A binder for this site must cover exposed nonpolar and aromatic side chains while also accommodating nearby charges of both signs. The target is a cell wall hydrolase SleB domain-containing protein from Devosia. All structures and binding outcomes here are computed predictions, not experimental measurements.

Target sequence: MTPDLLAAYVASGYQPTAKRAEVANAERDCLAQAIYHEARGESAAGQLAVANVIVNRARSSKYPSSLCGVIYQGAKNGRYRCQFTFACDGRDDAPGERQAWARSMALAKDVYAEYATGEEIGAVPDNALFYHTTNVRPSWAYTYSRVAEVGSHIFYAPN

Starting minibinder, 86 residues: MSELEKLKRKIERNVLFTPEIKEILLEMVENLEENPDEIVETIKKVLIKLVVKGFSGEDIHEVRRLLAKFLEKNGSKEDFEKIFLQ

Co-folded model of the target and the binder:
């Protein structure tokens, strides 16, 4: 194949397979659920910071290598996933809850695109692996380096 | 961090690439470090290699996207045209 034909082939704008799309959808859904449960009341910056920690974990050898793996780490093998999607468990939340879910899904799509292609998220340092809300004082926080505060969350990296 | 070190990180972190593609691309980065004047030939050889080895259009598209983004920052318009346009 000549270089010109190869370049034309590469420039064709090829679309992803159904299987790759299915994997991406599952990963985005897991991420959206985590953002919703952990940060739905935060600003966009706070939500991005929480999502950034999940990505940092998935990129770390200390954690599972997928977003769903990180988010479900230590969880029981469940037959039903509604505990992470309050909208499907029969809660008739105010329109703000539906808007919070829509925001979480939109952000998850953007973050997944950056995660999947190896890009930096940029909301917290790449080594930030832990966080807690400002209204608690967990004992593990003394063992780690405080690296950011965004909204109601404080972020930490290992020493 | 050099632009080639940044490219290496993006390759290593990419979850869409198979291990074989990552190996090919990391070898490409080594070749670019050793022969920076041969960017066009090095990238063309990689793209041809992927087609010849029978990688999917989906995989080749993702490699093309990575390399086009790299060339946008680090190459000339002529280099981009020689690689990606007829």
């Amino acid at each position: 194949m000549t270089p010109d034909l190869l370049a034309a082939y590469v420039a064709s704008g090829y679309q992803p397979t159904a299987k790759r799309a299915e994997v991406a959808n599952a990963e985005r859904d897991c991420l959206a659920q985590a953002i919703y449960h952990e940060a739905r009341g935060e600003s966009a910056a706070g939500q991005l910071a929480v999502a950034n920690v999940i990505v940092n974990r998935a990129r770390s050898s200390k954690y599972p290598s997928s977003l769903c793996g990180v988010i479900y780490q230590g969880a029981k093998n469940g037959r039903y996933r509604c505990q992470f999607t309050f909208a499907c468990d029969g809660r008739d939340d105010a329109p703000g809850e539906r808007q919070a879910w829509a925001r979480s899904m939109a952000l998850a799509k953007d973050v997944y695109a950056e995660y999947a292609t190896g890009e930096e998220i940029g909301a917290v340092p790449d080594n930030a692996l832990f966080y807690h809300t400002t209204n608690v004082r967990p004992s593990w926080a003394y063992t780690y380096s405080r690296v950011a505060e965004v909204g109601s969350h404080i972020f930490y990296a290992p020493n | 961090m050099s632009e080639l070190e940044k490219l290496k990180r993006k390759i290593e972190r990419n979850v869409l690439f198979t291990p074989e593609i990552k190996e090919i691309l990391l070898e490409m980065v080594e070749n670019l470090e050793e022969n920076p004047d041969e960017i066009v030939e090095t990238i063309k050889k990689v793209l041809i290699k992927l087609v010849v080895k029978g990688f999917s259009g989906e995989d080749i598209h993702e490699v093309r996207r990575l390399l086009a983004k790299f060339l946008e920052k680090n190459g000339s318009k002529e280099d981009f045209e020689k690689i990606f346009l007829q």

Initially, binder helix 1 pairs R9 and R13 with target D126, and K10 with target E119. The following loop lies against target Y115 through T117, while helix 4 meets the target's stretch from Y9 to R20. Each step mutates the parent sequence, meaning the best binder so far.

Step 1 combines E to K at position 58 with F to M at position 84. Binder E58, in helix 4, rests against target Y14 and P16, hydrogen bonds to the T17 backbone and forms a salt bridge with R20; binder F84, in helix 5, has no stable contact. Predicted affinity is lower, and the parent sequence stays. K58 puts a positive charge beside target R20, a likely penalty, although M84, still out of contact, could contribute.

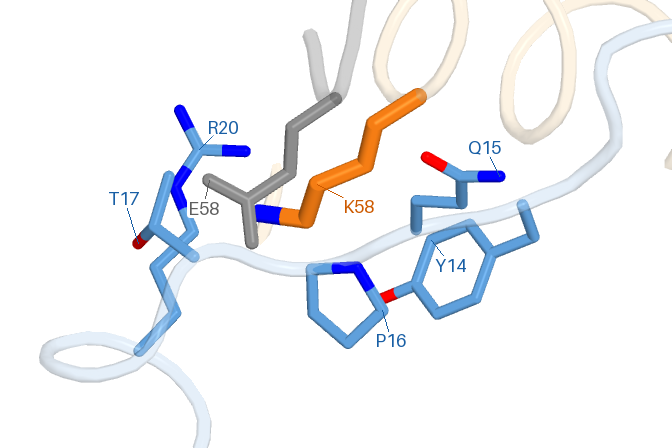
E to K at position 58 near target Y14, T17 and R20, with the old side chain gray, the new one orange and target residues blue. Each close-up shows one of several predicted models, with close polar atoms joined by dashes; some don't hold up in repeat predictions, and the text doesn't count them.

Step 2 makes G to S at position 57 and F to I at position 84. Binder G57, in helix 4, only grazes target Y9 and Y14, and F84 has no regular partner. The pair is computed to be favorable and is carried forward. S57 lies against target Y9 and hydrogen bonds to it through the binder backbone, while I84 makes no lasting contact. The serine's contacts may explain the gain, but neither mutation is tested alone.

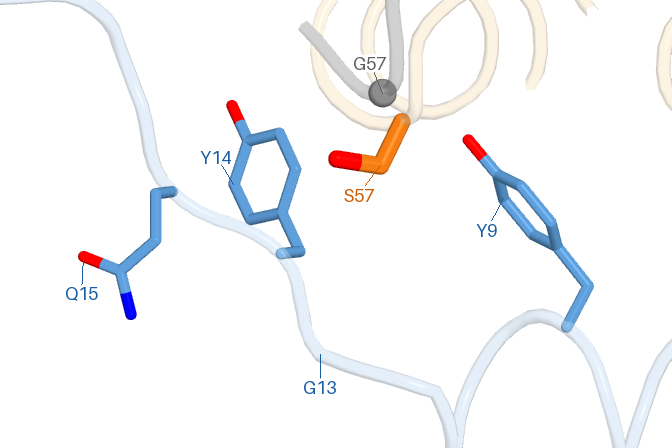
G to S at position 57, with target Y9, G13, Y14 and Q15.

Step 3 introduces L to R at position 16 and E to P at position 58. The binder's loop residue L16 touches target R20 and A116, and E58 engages target Y14, P16, T17 and R20. Predicted affinity is much lower, so both are discarded. The variant cannot be placed reliably on the target. Plausibly, arginine repels target R20 while proline removes a salt bridge to it.

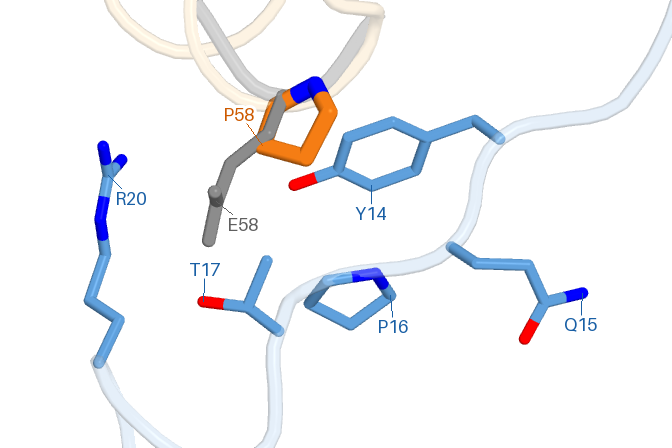
E to P at position 58, overlaid on the earlier pose beside target Y14 through T17 and R20.

Step 4 is R to K at position 13. Binder R13 bridges to target D126 and touches G118 and the similarly charged R59. The mutation is predicted to impair binding greatly and is dropped. K13 keeps the same partners, so the contacts do not explain the loss.

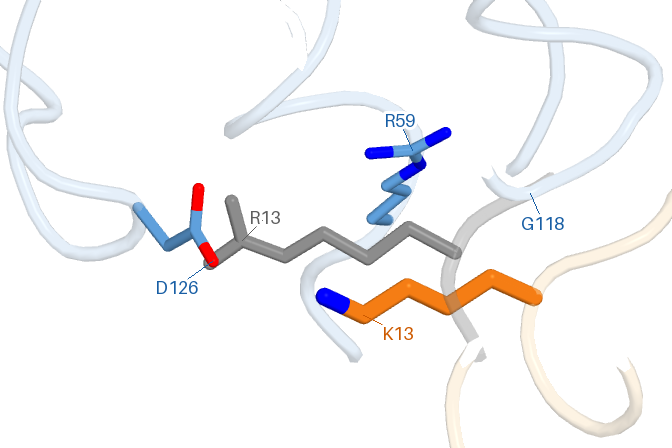
R to K at position 13, with target R59, G118 and D126.

Step 5 changes E to D at position 62 in helix 4, where the glutamate just brushes target R20. Predicted affinity is higher, and D62 joins the parent sequence. It forms a salt bridge with target R20, while binder D59 loses its own. The shorter side chain may hold its carboxylate in a better position for that arginine.

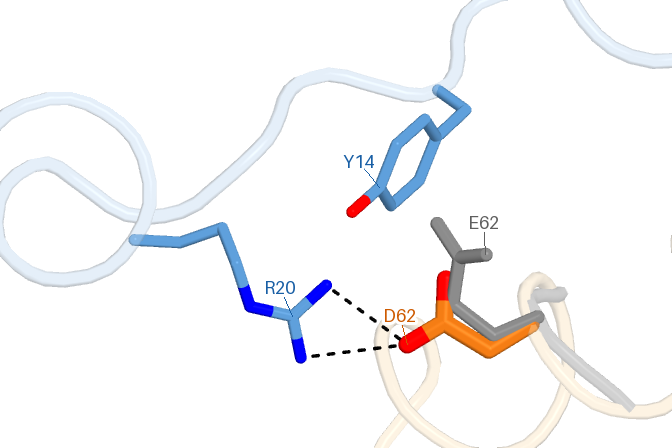
E to D at position 62 near target Y14 and R20, with the old binder overlaid on the new pose.

Step 6 pairs L to E at position 16 with E to F at position 72. Binder L16 contacts target R20 and A116; E72, in helix 4, contacts target M1 and T2. The combination is computed to be strongly unfavorable and is set aside. Yet E16 adds a salt bridge to target R20, F72 additionally reaches target P3 and L6, and further contacts appear elsewhere. These gains do not account for the result; one possibility is the cost of stripping water from a charge at the leucine's site.

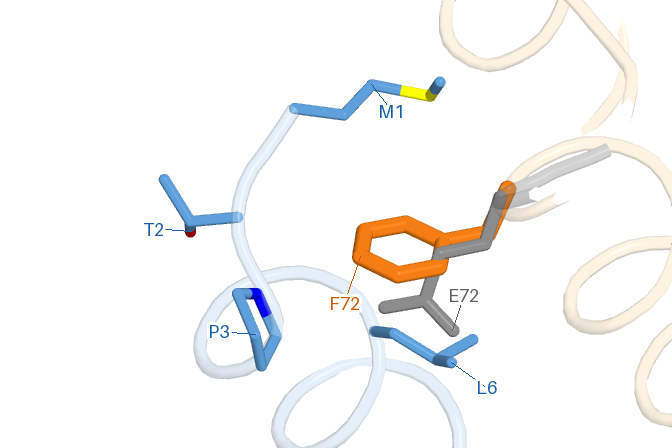
E to F at position 72, with target M1, T2, P3 and L6.

Step 7 makes R to M at position 13 and L to A at position 71. Binder R13 meets target R59, G118 and D126, whereas L71, in helix 4, has no consistent target contact. Predicted affinity is lower, and neither is kept. M13 still touches target R59 and G118 but cannot form the salt bridge, which may outweigh any relief of charge repulsion. A71 remains off the interface, though it could alter the binder's own packing.

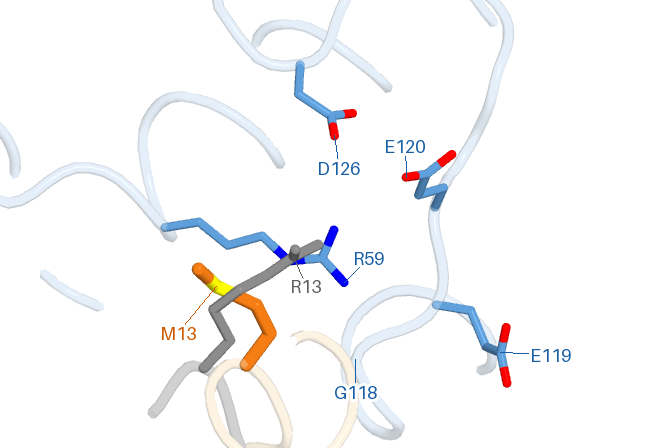
R to M at position 13, with target R59, G118 and D126.

Step 8 brings H to Y at position 61 and R to K at position 64, both in helix 4. Both old residues touch target Y9, and H61 also touches target Y14. The mutations are predicted to improve binding and enter the parent sequence. In a shifted pose, Y61 lies against target V10 and Y14. K64 contacts target Y9 and V10 and hydrogen bonds to the Y9 and S12 backbones and the S12 side chain. Binder S57 gains a hydrogen bond to the target's Q15 backbone, A68 reaches target L6, and R65 approaches the like charge of target R20. A larger ring and a well-placed amine probably suit this surface, but their contributions cannot be separated.

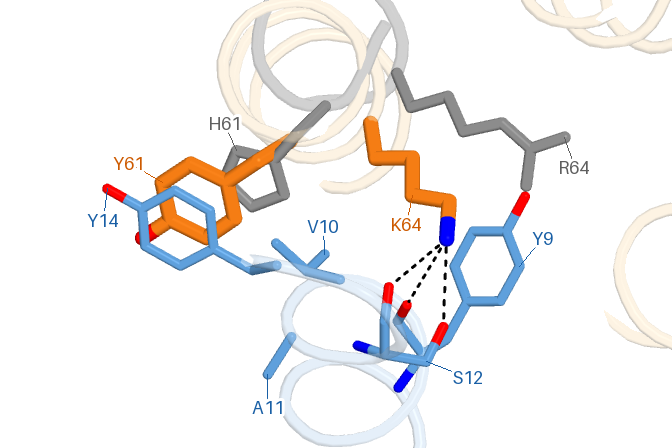
H to Y at position 61 and R to K at position 64, with target Y9, V10, S12 and Y14.

Step 9 is L to F at position 85, a helix 5 site without a stable target contact. Predicted affinity is essentially unchanged, so leucine stays. F85 only skims target L5, probably too lightly to matter.

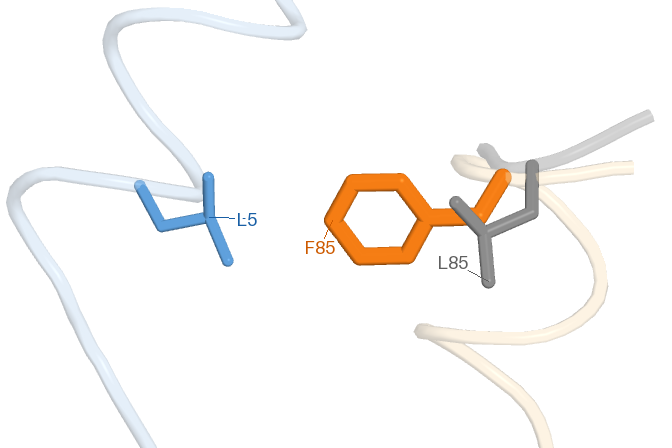
L to F at position 85, with target L5.

Step 10 combines E to K at position 23, in helix 2, with F to Y at position 55, in a loop. Neither old residue engages the target. The pair is computed to be about neutral and is not adopted. Both replacements also stay clear of the target, which likely explains the result.

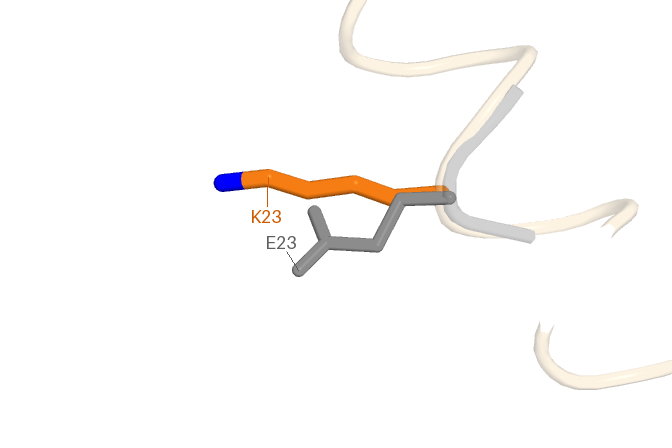
E to K at position 23, with no target residue near enough to show.

Step 11 makes K to Y at position 10 and I to R at position 84. Binder K10 touches target G118 and bridges to E119, and binder I84 by now rests on target Y9. Predicted affinity is far lower, and the parent sequence stands. No dependable binding geometry emerges. Losing a charge pair, replacing a nonpolar contact with a charge, or both could be responsible.

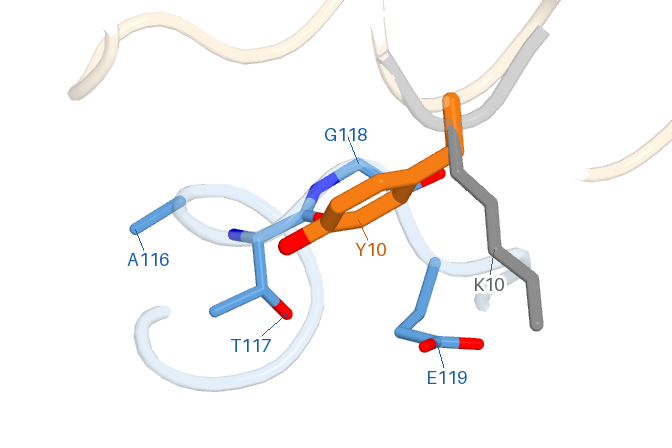
K to Y at position 10, overlaid on the earlier pose beside target A116 through E119.

Step 12 changes E to K at position 38, a loop site with no persistent target partner. This is predicted to impair binding and is rejected. K38 has no partner either, but binder S57 and E58 lose hydrogen bonds to target Q15 and T17, respectively, even as binder Y61 and K69 gain contacts. The effect seems indirect, perhaps acting through overall charge.

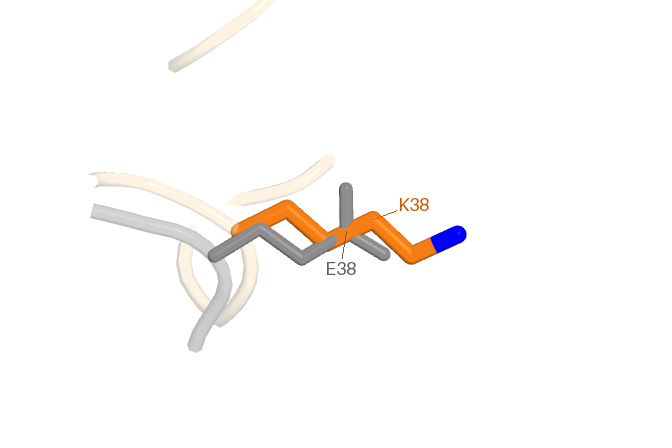
E to K at position 38, with no target residue within drawing range.

Step 13 tries E to K at position 58 alone. The glutamate contacts target Y14 and P16, hydrogen bonds to T17 and pairs with R20. The mutation is computed to be highly unfavorable, so E58 stays. The pose moves, K58 has no lasting contact, and binder L16, S57 and Y61 lose interactions too. As step 1 suggested, an acid facing target R20 appears to anchor this region.

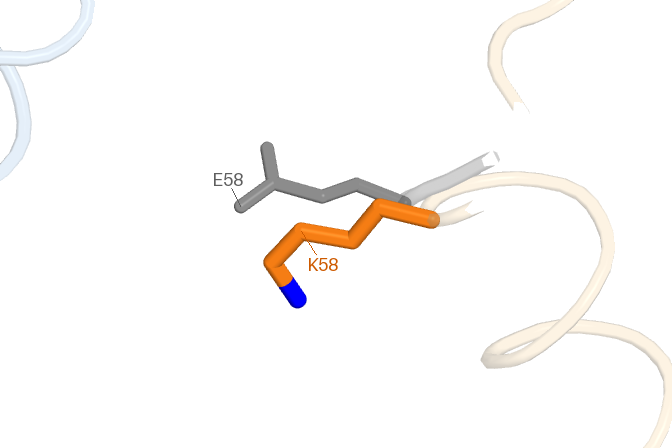
E to K at position 58, with the old binder overlaid on the new pose and no target residue near enough to show.

Step 14 introduces R to I at position 9 and K to N at position 64. Binder R9 bridges to target D126, and K64 engages target Y9, V10 and S12. Predicted affinity is sharply lower, and both are dropped. The binder shifts, I9 has no regular partner, and N64 merely grazes target L6 and A7. Isoleucine lacks the charge and asparagine probably lacks the reach; either could drive the loss.

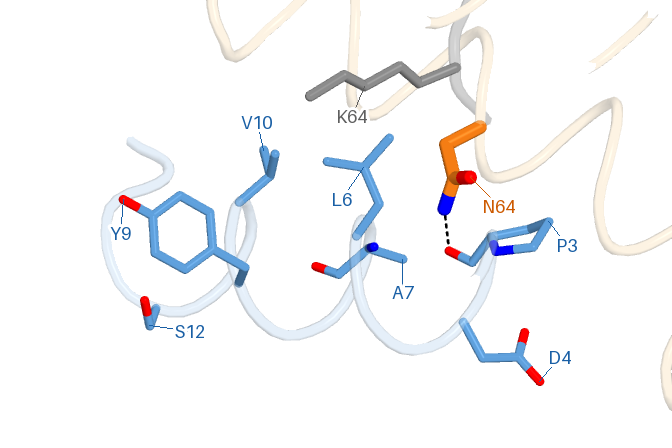
K to N at position 64, with target L6, A7, Y9, V10 and S12.

Step 15 pairs K to F at position 64 with F to E at position 80. Binder K64 hydrogen bonds to target Y9 and S12, while F80, in helix 5, covers target M1, L6 and Y9. The pair is predicted to impair binding and is not kept. In an altered pose, F64 takes over that nonpolar patch and E80 touches target P3. The relocated aromatic contact may not repay the lost hydrogen bonds.

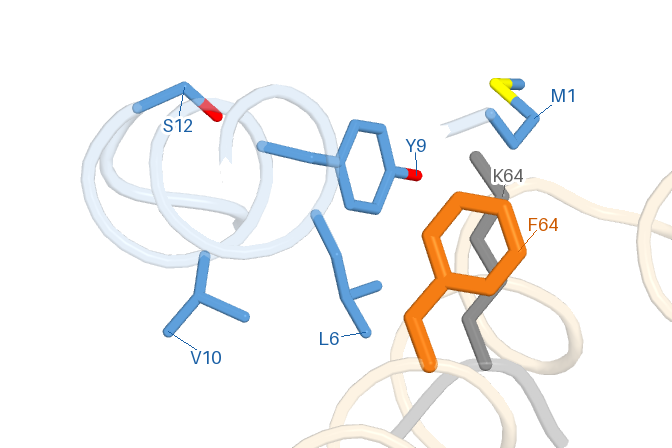
K to F at position 64, with target M1, L6, Y9 and S12.

The best design is the one from step 8, carrying S57, Y61, D62, K64 and I84. Its predicted affinity is much higher than that of the starting binder, and its interface is modelled with confidence.

Final sequence: MSELEKLKRKIERNVLFTPEIKEILLEMVENLEENPDEIVETIKKVLIKLVVKGFSSEDIYDVKRLLAKFLEKNGSKEDFEKIILQ

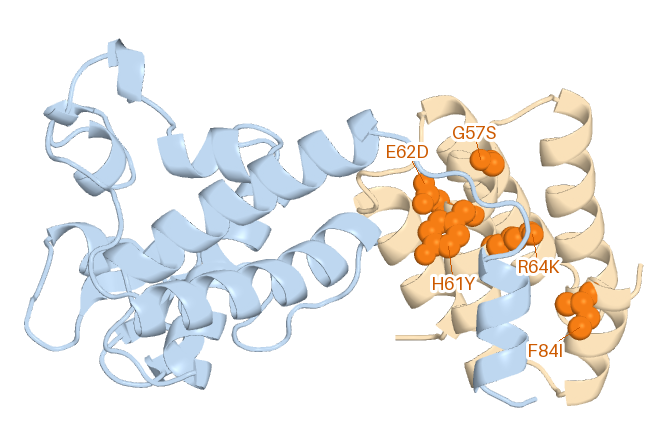
The final complex, with the target pale blue, the binder pale orange and side chains that differ from the start as orange spheres.

The predictions favor a binder with basic side chains on helix 1: R9 and R13 toward target D126, and K10 toward target E119. At position 13, even lysine is a poor substitute. In the adjoining loop, the favored design keeps nonpolar V15 and L16 against target A116. Helix 4 does best with acidic E58 and D62 facing target R20, a small polar S57 beside target Y14 and Q15, and aromatic Y61 together with hydrogen-bonding K64 along target Y9 through Y14. Hydrophobic F80 and I84 cover the patch formed by target M1, L6 and Y9. The predictions disfavor reversing the charge at binder position 58 or 38 and, on the less certain evidence of paired mutations, placing charges at 16, 80 or 84 or removing them from 9, 10, 13 or 64.